Substitutions in a nanobody designed against an ArsR family regulator

The starting design is a 125-residue nanobody with no reliably predicted position on its target, an ArsR family transcriptional regulator from Gammaproteobacteria. Every structure here, and every gain, loss or tie in binding, is computed rather than measured.

The target sequence, possibly a single domain of the protein: MDKYNIFAQDQRMLLLHFLAENNNSANDEVLQDCLRLYGHRISRDVVRTQLNWLAEQGLVNVSDFGHLRIGKLTARGFDVSQNQATVEGVKKNPFIDGFR

The starting nanobody: EVQLLESGGGLVQPGGSLRLSCAASGFISDKDVMSWVRQAPGKGPEWVSGILPRVSFAYYARSVKGRFTISRDNSKNTLYLQMNSLRAEDTAVYYCARTDLENFDPDGGVNFDYRGQGTLVTVSS

A model of the two together, with the target as the first chain:
Amino acid sequence: MDKYNIFAQDQRMLLLHFLAENNNSANDEVLQDCLRLYGHRISRDVVRTQLNWLAEQGLVNVSDFGHLRIGKLTARGFDVSQNQATVEGVKKNPFIDGFR
Amino acid sequence: EVQLLESGGGLVQPGGSLRLSCAASGFISDKDVMSWVRQAPGKGPEWVSGILPRVSFAYYARSVKGRFTISRDNSKNTLYLQMNSLRAEDTAVYYCARTDLENFDPDGGVNFDYRGQGTLVTVSS
């Protein structure tokens, strides 16, 4: 029954990764498309749920513009996306080369 | 309707580089994944890399990550694959493909609505 928590941890890592690669900002529609490209078919409601969770941890700032939810990476969120910090509930980013 | 034309293949030594091009004609939606797919002799198709045109996000098969770079030039409606550090196992016919994002599956077979004729890459001593 923890299967959804494991998926949520992966989705959170990917969301931080996509934000970092997209100049620290993106809307939920773009983030959903990026997740699909990486093999994750999830709804916009799930994307929004993970964005809100990340905001509660101080990793992103969220705002709404019309029907879009916009995520903006905080300085700590960027550090987590680059494996420079850790937060329980967010997997390490496998797309970042090792530390030097 | 979309037409795709690959070019840039050839014979190259191991460790060498090639740049493949795919000229697209027709409309490419921001919900389309543009991909490179390769087929080695006697093997099934293998997805190599894909890109979402609107946001330029790219994804790569593990076998090519760090060696290949997919990119696009929207002003010329052209997809590129820069292939570096080529190995014998990269020998294949390389195809450019367009796939609706909802049907895209990078871990399985790739559905092709449109596929060009391919361009042969041979990596041999």

Residues are numbered sequentially along each chain, not by an antibody scheme. All substitutions are in the binder, whose three binding loops are CDR1, CDR2 and CDR3. Each variant is made from, and compared with, the parent sequence, meaning the best design so far.

The first variant, F57→L/F104→M, replaces aromatic rings in CDR2 and CDR3 with more flexible hydrophobic side chains. Neither phenylalanine has an identifiable partner in the starting model. The prediction is a regression from the parent sequence. The variant's placement is also uncertain, so contacts cannot explain the loss.

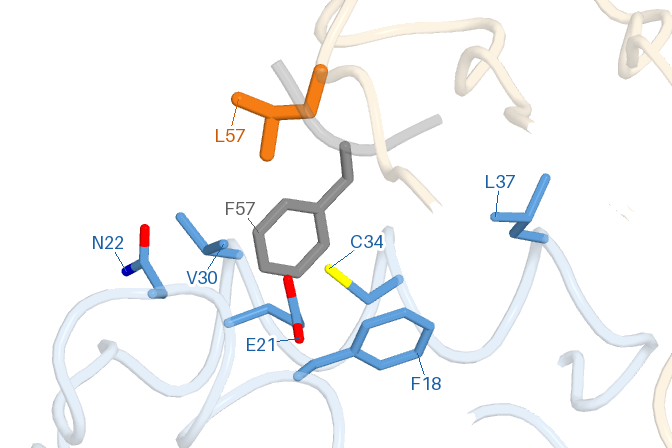
F57→L with target F18, E21, C34 and L37, showing the old side chain in gray, the new one in orange and target residues in blue. Here and below, any dashes link polar atoms that lie close in one sampled model; some don't hold up in repeat predictions, and the text doesn't count them.

K31→H exchanges a positive CDR1 lysine, its contacts unknown, for a shorter, mostly neutral histidine. Following this substitution, the binder is expected to hold the target less tightly. The lost charge or reach may matter, but there is no dependable structure to check this against.

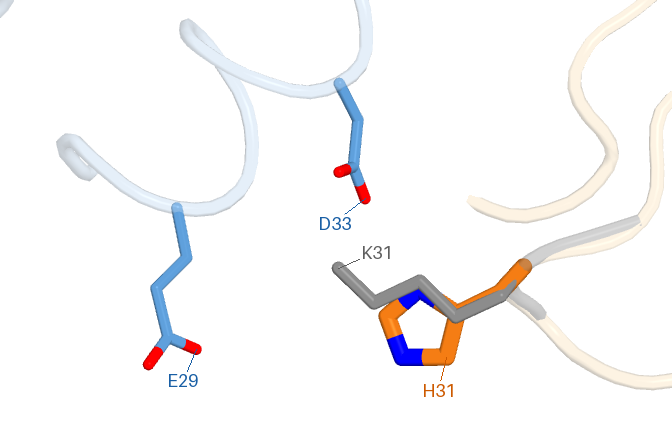
K31→H with target E29 and D33.

K31→M/L52→F removes the same charge and enlarges a CDR2 leucine whose partners are equally unclear. Predicted binding goes down. The nanobody remains unplaced, and the two effects cannot be separated.

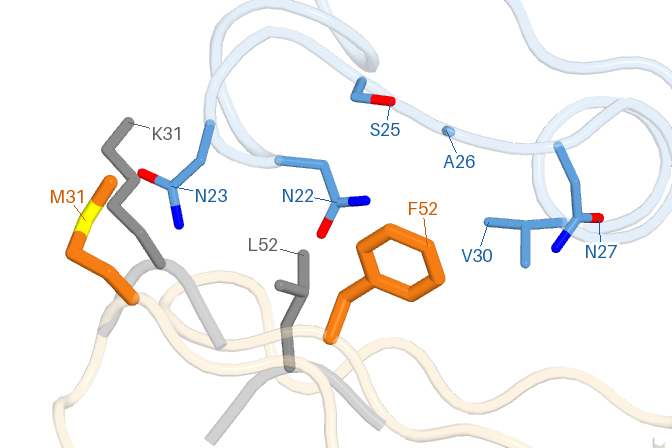
K31→M/L52→F with target N22, N23, N27 and V30, the parent overlaid on the variant's pose.

R54→Y/P106→F puts aromatic rings in place of a CDR2 arginine and a CDR3 proline, neither with established contacts. With this pair applied, modelled binding weakens. A charge and a backbone constraint disappear together, but the structure is too uncertain to implicate either.

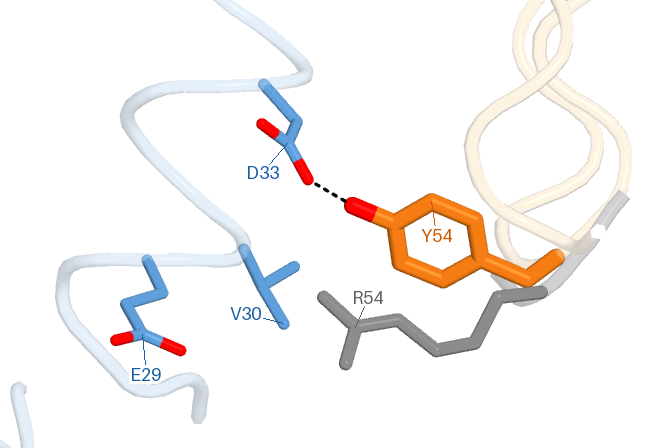
R54→Y with target E29, V30 and D33.

L101→I, in CDR3, moves a side-chain branch one carbon closer to the backbone. The leucine has no assignable contacts. This variant's predicted binding is stronger than the parent's, and I101 is carried forward. The nanobody now takes a defined position, with I101 against R36 and L37 on a target helix. Isoleucine restricts the backbone more than leucine does, so it may steady the loop as well as fit this surface.

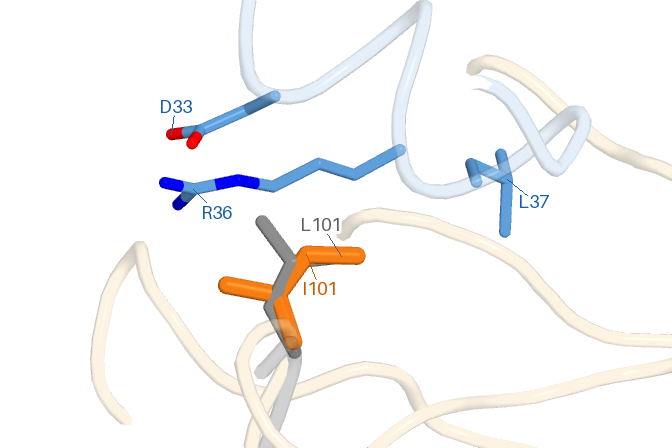
L101→I with target D33, R36 and L37.

F57→I replaces a CDR2 ring that, in the new parent, rests against target F18, E21 and C34. The computed result is an improvement, and I57 joins the parent sequence. Isoleucine touches the same residues, which suggests that its compact shape fits this patch more comfortably than the ring does.

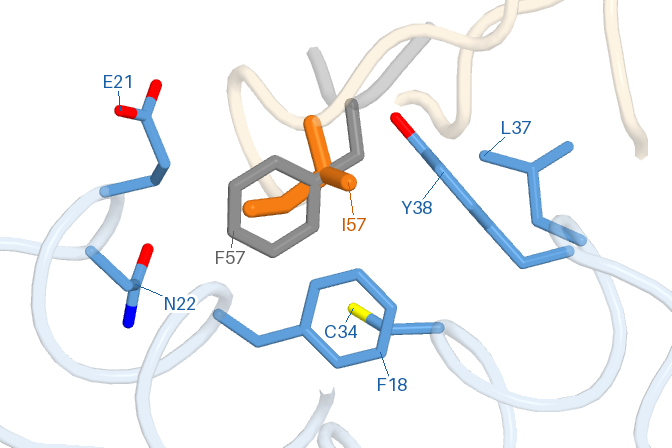
F57→I with target F18, E21 and C34.

D107→E lengthens an acidic CDR3 side chain that makes no lasting contact with the target. The binder is expected to bind about as tightly as before, and D107 stays. Glutamate finds no partner either, consistent with a conservative change away from the contact surface.

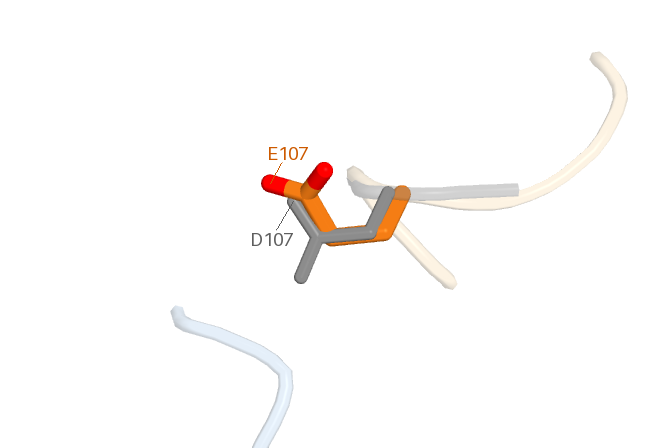
D107→E, with no target residue near enough to draw.

F104→Y adds a hydroxyl to a CDR3 residue that lies against target L37 and makes a backbone hydrogen bond to target R41. Predicted binding falls sharply, and the nanobody can no longer be placed reliably. A hydroxyl is costly to bury without a good partner, which may be the difficulty here.

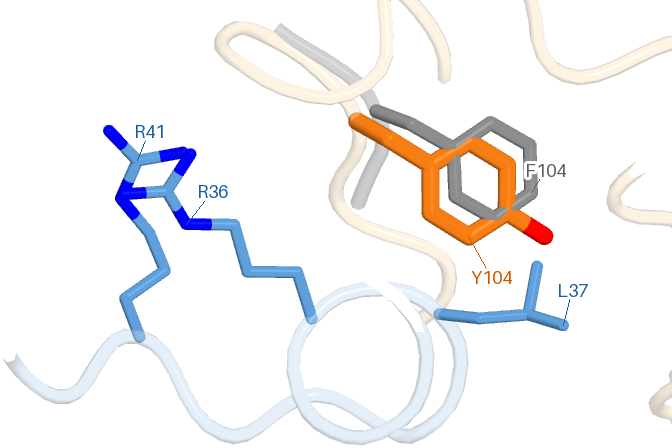
F104→Y with target R36, L37 and R41.

I57→L shifts the branch of the side chain touching target F18, E21 and C34. With this change, binding is predicted to weaken greatly. Leucine keeps target F18 and C34 but trades E21 for L37 and Y38, while binder L52 loses its own contact with L37. Since the isomers are similarly hydrophobic, shape is the likely cause, with leucine perhaps intruding on its neighbour's packing.

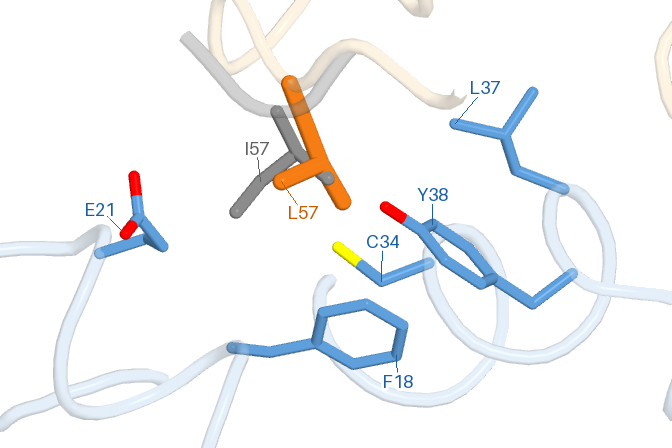
I57→L with target F18, E21, C34, L37 and Y38.

P53→V replaces a CDR2 proline that has no persistent target contact. Modelled binding is stronger than the parent's, so V53 is kept. Valine does not engage the target either, but binder R54 gains a salt bridge to target E29, and binder L52 comes away from target L37. The benefit is probably indirect: removing proline's ring frees the backbone and may let the loop resettle.

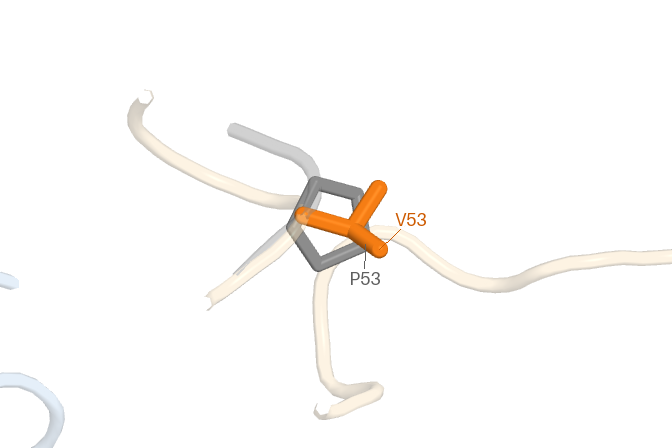
P53→V, with no target residue within drawing distance.

I57→V/F104→Y shortens the isoleucine now touching target F18 and E21, and adds the hydroxyl to the phenylalanine at target L37 and R41. The pair is a predicted step back. V57 meets target F18, C34 and L37 but not E21. Y104 lies against target R36 and L37 and hydrogen-bonds to the L37 backbone, but its bond to R41 is gone, as is the contact between binder P106 and target G39. The new hydrogen bond apparently does not repay these losses. Tyrosine's earlier result makes it a suspect, although valine may contribute.

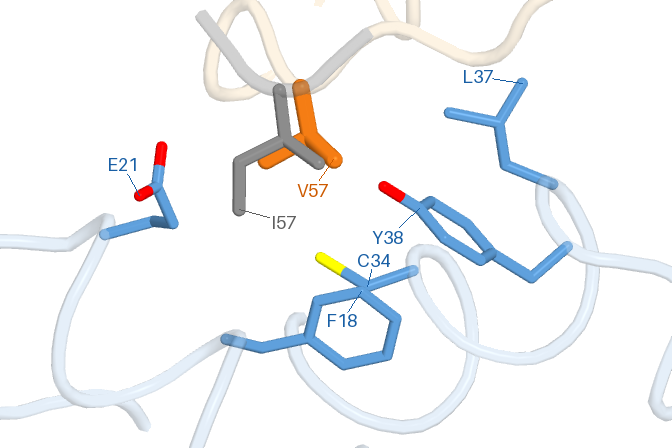
I57→V with target F18, E21, C34 and L37.

K31→R/S56→N alters the CDR1 lysine, which now forms a salt bridge with target D33, and a CDR2 serine with no regular partner. Following these substitutions, the binder is expected to bind more tightly, and both are carried forward. R31 keeps the bridge despite lying near the like charge of target R36, while N56 makes no lasting contact. Binder R54 gives up target E29 and settles against D33. Arginine's broad charged group may suit this acidic site, but neither substitution can be credited alone.

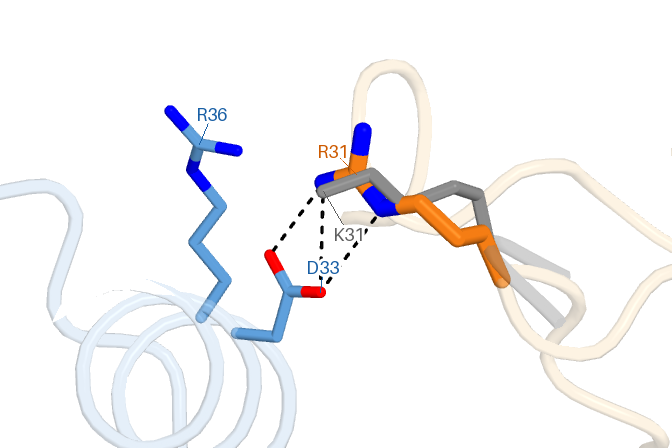
K31→R with target D33 and R36.

Y59→N puts a small amide in place of a CDR2 ring that leans on target L37 and Y38. Predicted binding is essentially flat, and Y59 remains. Asparagine touches both residues and adds a hydrogen bond to the L37 backbone. Elsewhere, binder I57 regains target C34, and binder R54 swaps its packing against target D33 for the E29 bridge. The new bond may roughly offset the lost aromatic surface.

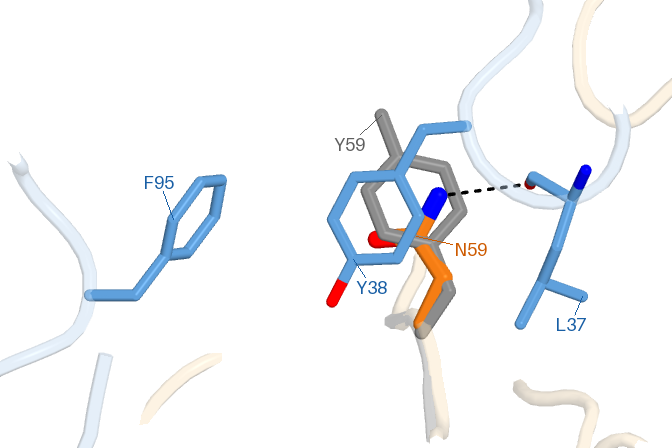
Y59→N with target L37, Y38 and F95.

L52→Q makes a polar residue of the CDR2 leucine that sits against target D33 and C34. When it is applied, computed binding weakens severely, leaving no trustworthy placement. The site probably needs a nonpolar side chain, since an amide would have to shed water to occupy it.

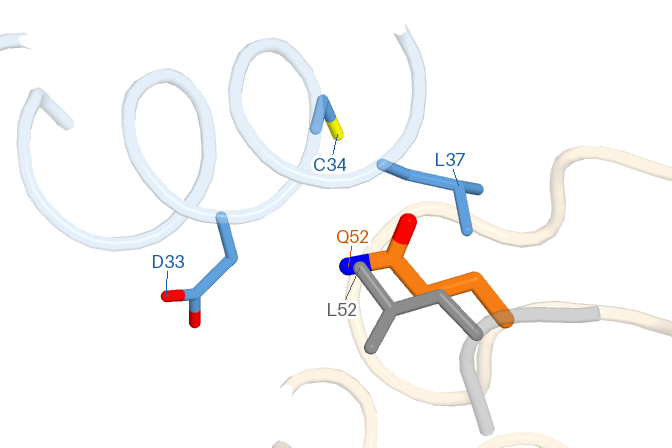
L52→Q with target D33, C34 and L37.

V33→M/V55→L enlarges two binder valines: V33 in CDR1 touches target L37, and V55 in CDR2 grazes target N22, V30 and C34. This variant's predicted binding is far weaker than the parent's, and its position becomes uncertain. Crowding is plausible, though it could arise at either site.

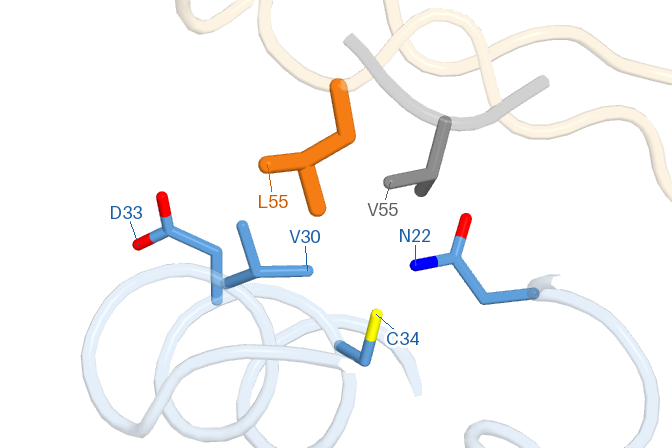
V55→L with target N22, V30, D33 and C34.

F104→R/P106→I changes the CDR3 phenylalanine at target L37 and R41, along with the proline resting on target G39. The prediction is a large regression, with no dependable bound arrangement. Arginine would bring positive charge near target R36 and R41, and losing proline may loosen the loop. Either could be responsible.

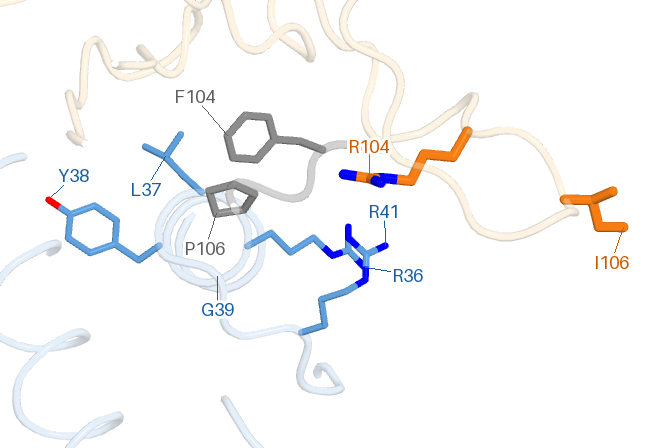
F104→R/P106→I with target R36, L37, G39 and R41, the variant overlaid on the parent's pose.

V55→A trims the valine that lightly brushes target N22, V30 and C34. The resulting binder is expected to bind less tightly. Alanine keeps those faint contacts, while binder I57 picks up target L37 and Y38 and binder P106 leaves target G39. The local contacts do not explain the loss, though the distant changes suggest a shift in how the nanobody sits.

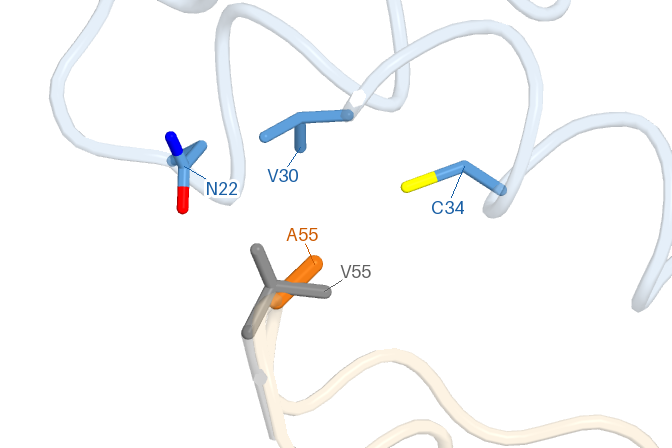
V55→A with target N22, V30 and C34.

P106→D places an acid where the CDR3 proline meets target G39. Modelled binding goes down. Aspartate finds no stable partner, binder E102 loses its salt bridge to target R36, and binder R54 stops packing against target D33, although binder I57 gains target Y38. Proline may therefore hold CDR3 in a shape that serves its neighbours.

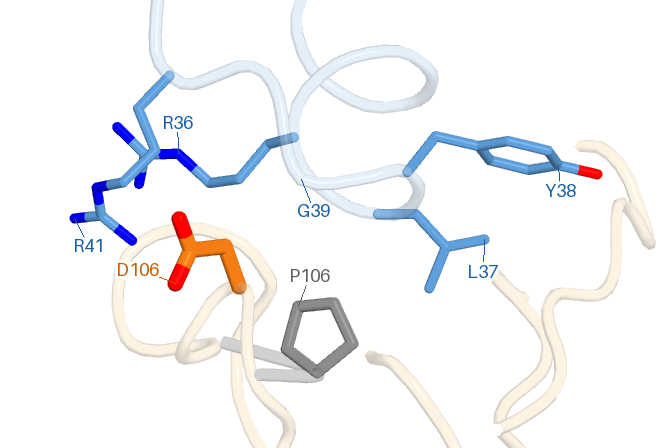
P106→D with target R36, G39 and R41.

The best design overall carries K31→R/P53→V/S56→N/F57→I/L101→I. It is predicted to bind far better than the starting design, with moderate confidence in the modelled interface.

Its sequence: EVQLLESGGGLVQPGGSLRLSCAASGFISDRDVMSWVRQAPGKGPEWVSGILVRVNIAYYARSVKGRFTISRDNSKNTLYLQMNSLRAEDTAVYYCARTDIENFDPDGGVNFDYRGQGTLVTVSS

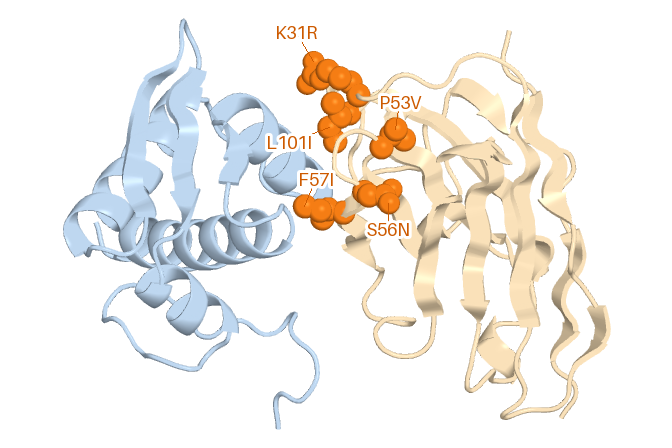
The whole final complex, with the target in pale blue, the binder in pale orange and side chains that differ from the start as orange spheres.

The predictions favor a binder that covers the target's helical surface around L37 with closely fitted hydrophobic side chains, here V33, Y59, I101 and F104, with L52 alongside on target D33 and C34 and I57 reaching target F18 and E21. Isoleucine is preferred over leucine at both 57 and 101, and phenylalanine over tyrosine at 104, whereas 59 also accepts asparagine. Valine suits 55 better than alanine, and suits 53 better than proline even without touching the target.

Around that core, the models favor complementary charge: binder R31 and R54 pair with target D33, and binder E102 with target R36. Backbone hydrogen bonds link binder A58 to target Y38 and binder E102 and F104 to target R41, while binder P106 rests on target G39. The changes to avoid, on these predictions, are polar replacements at 52, 104 or 106, enlarging 33 and 55 together, and probably removing the positive charge at 31.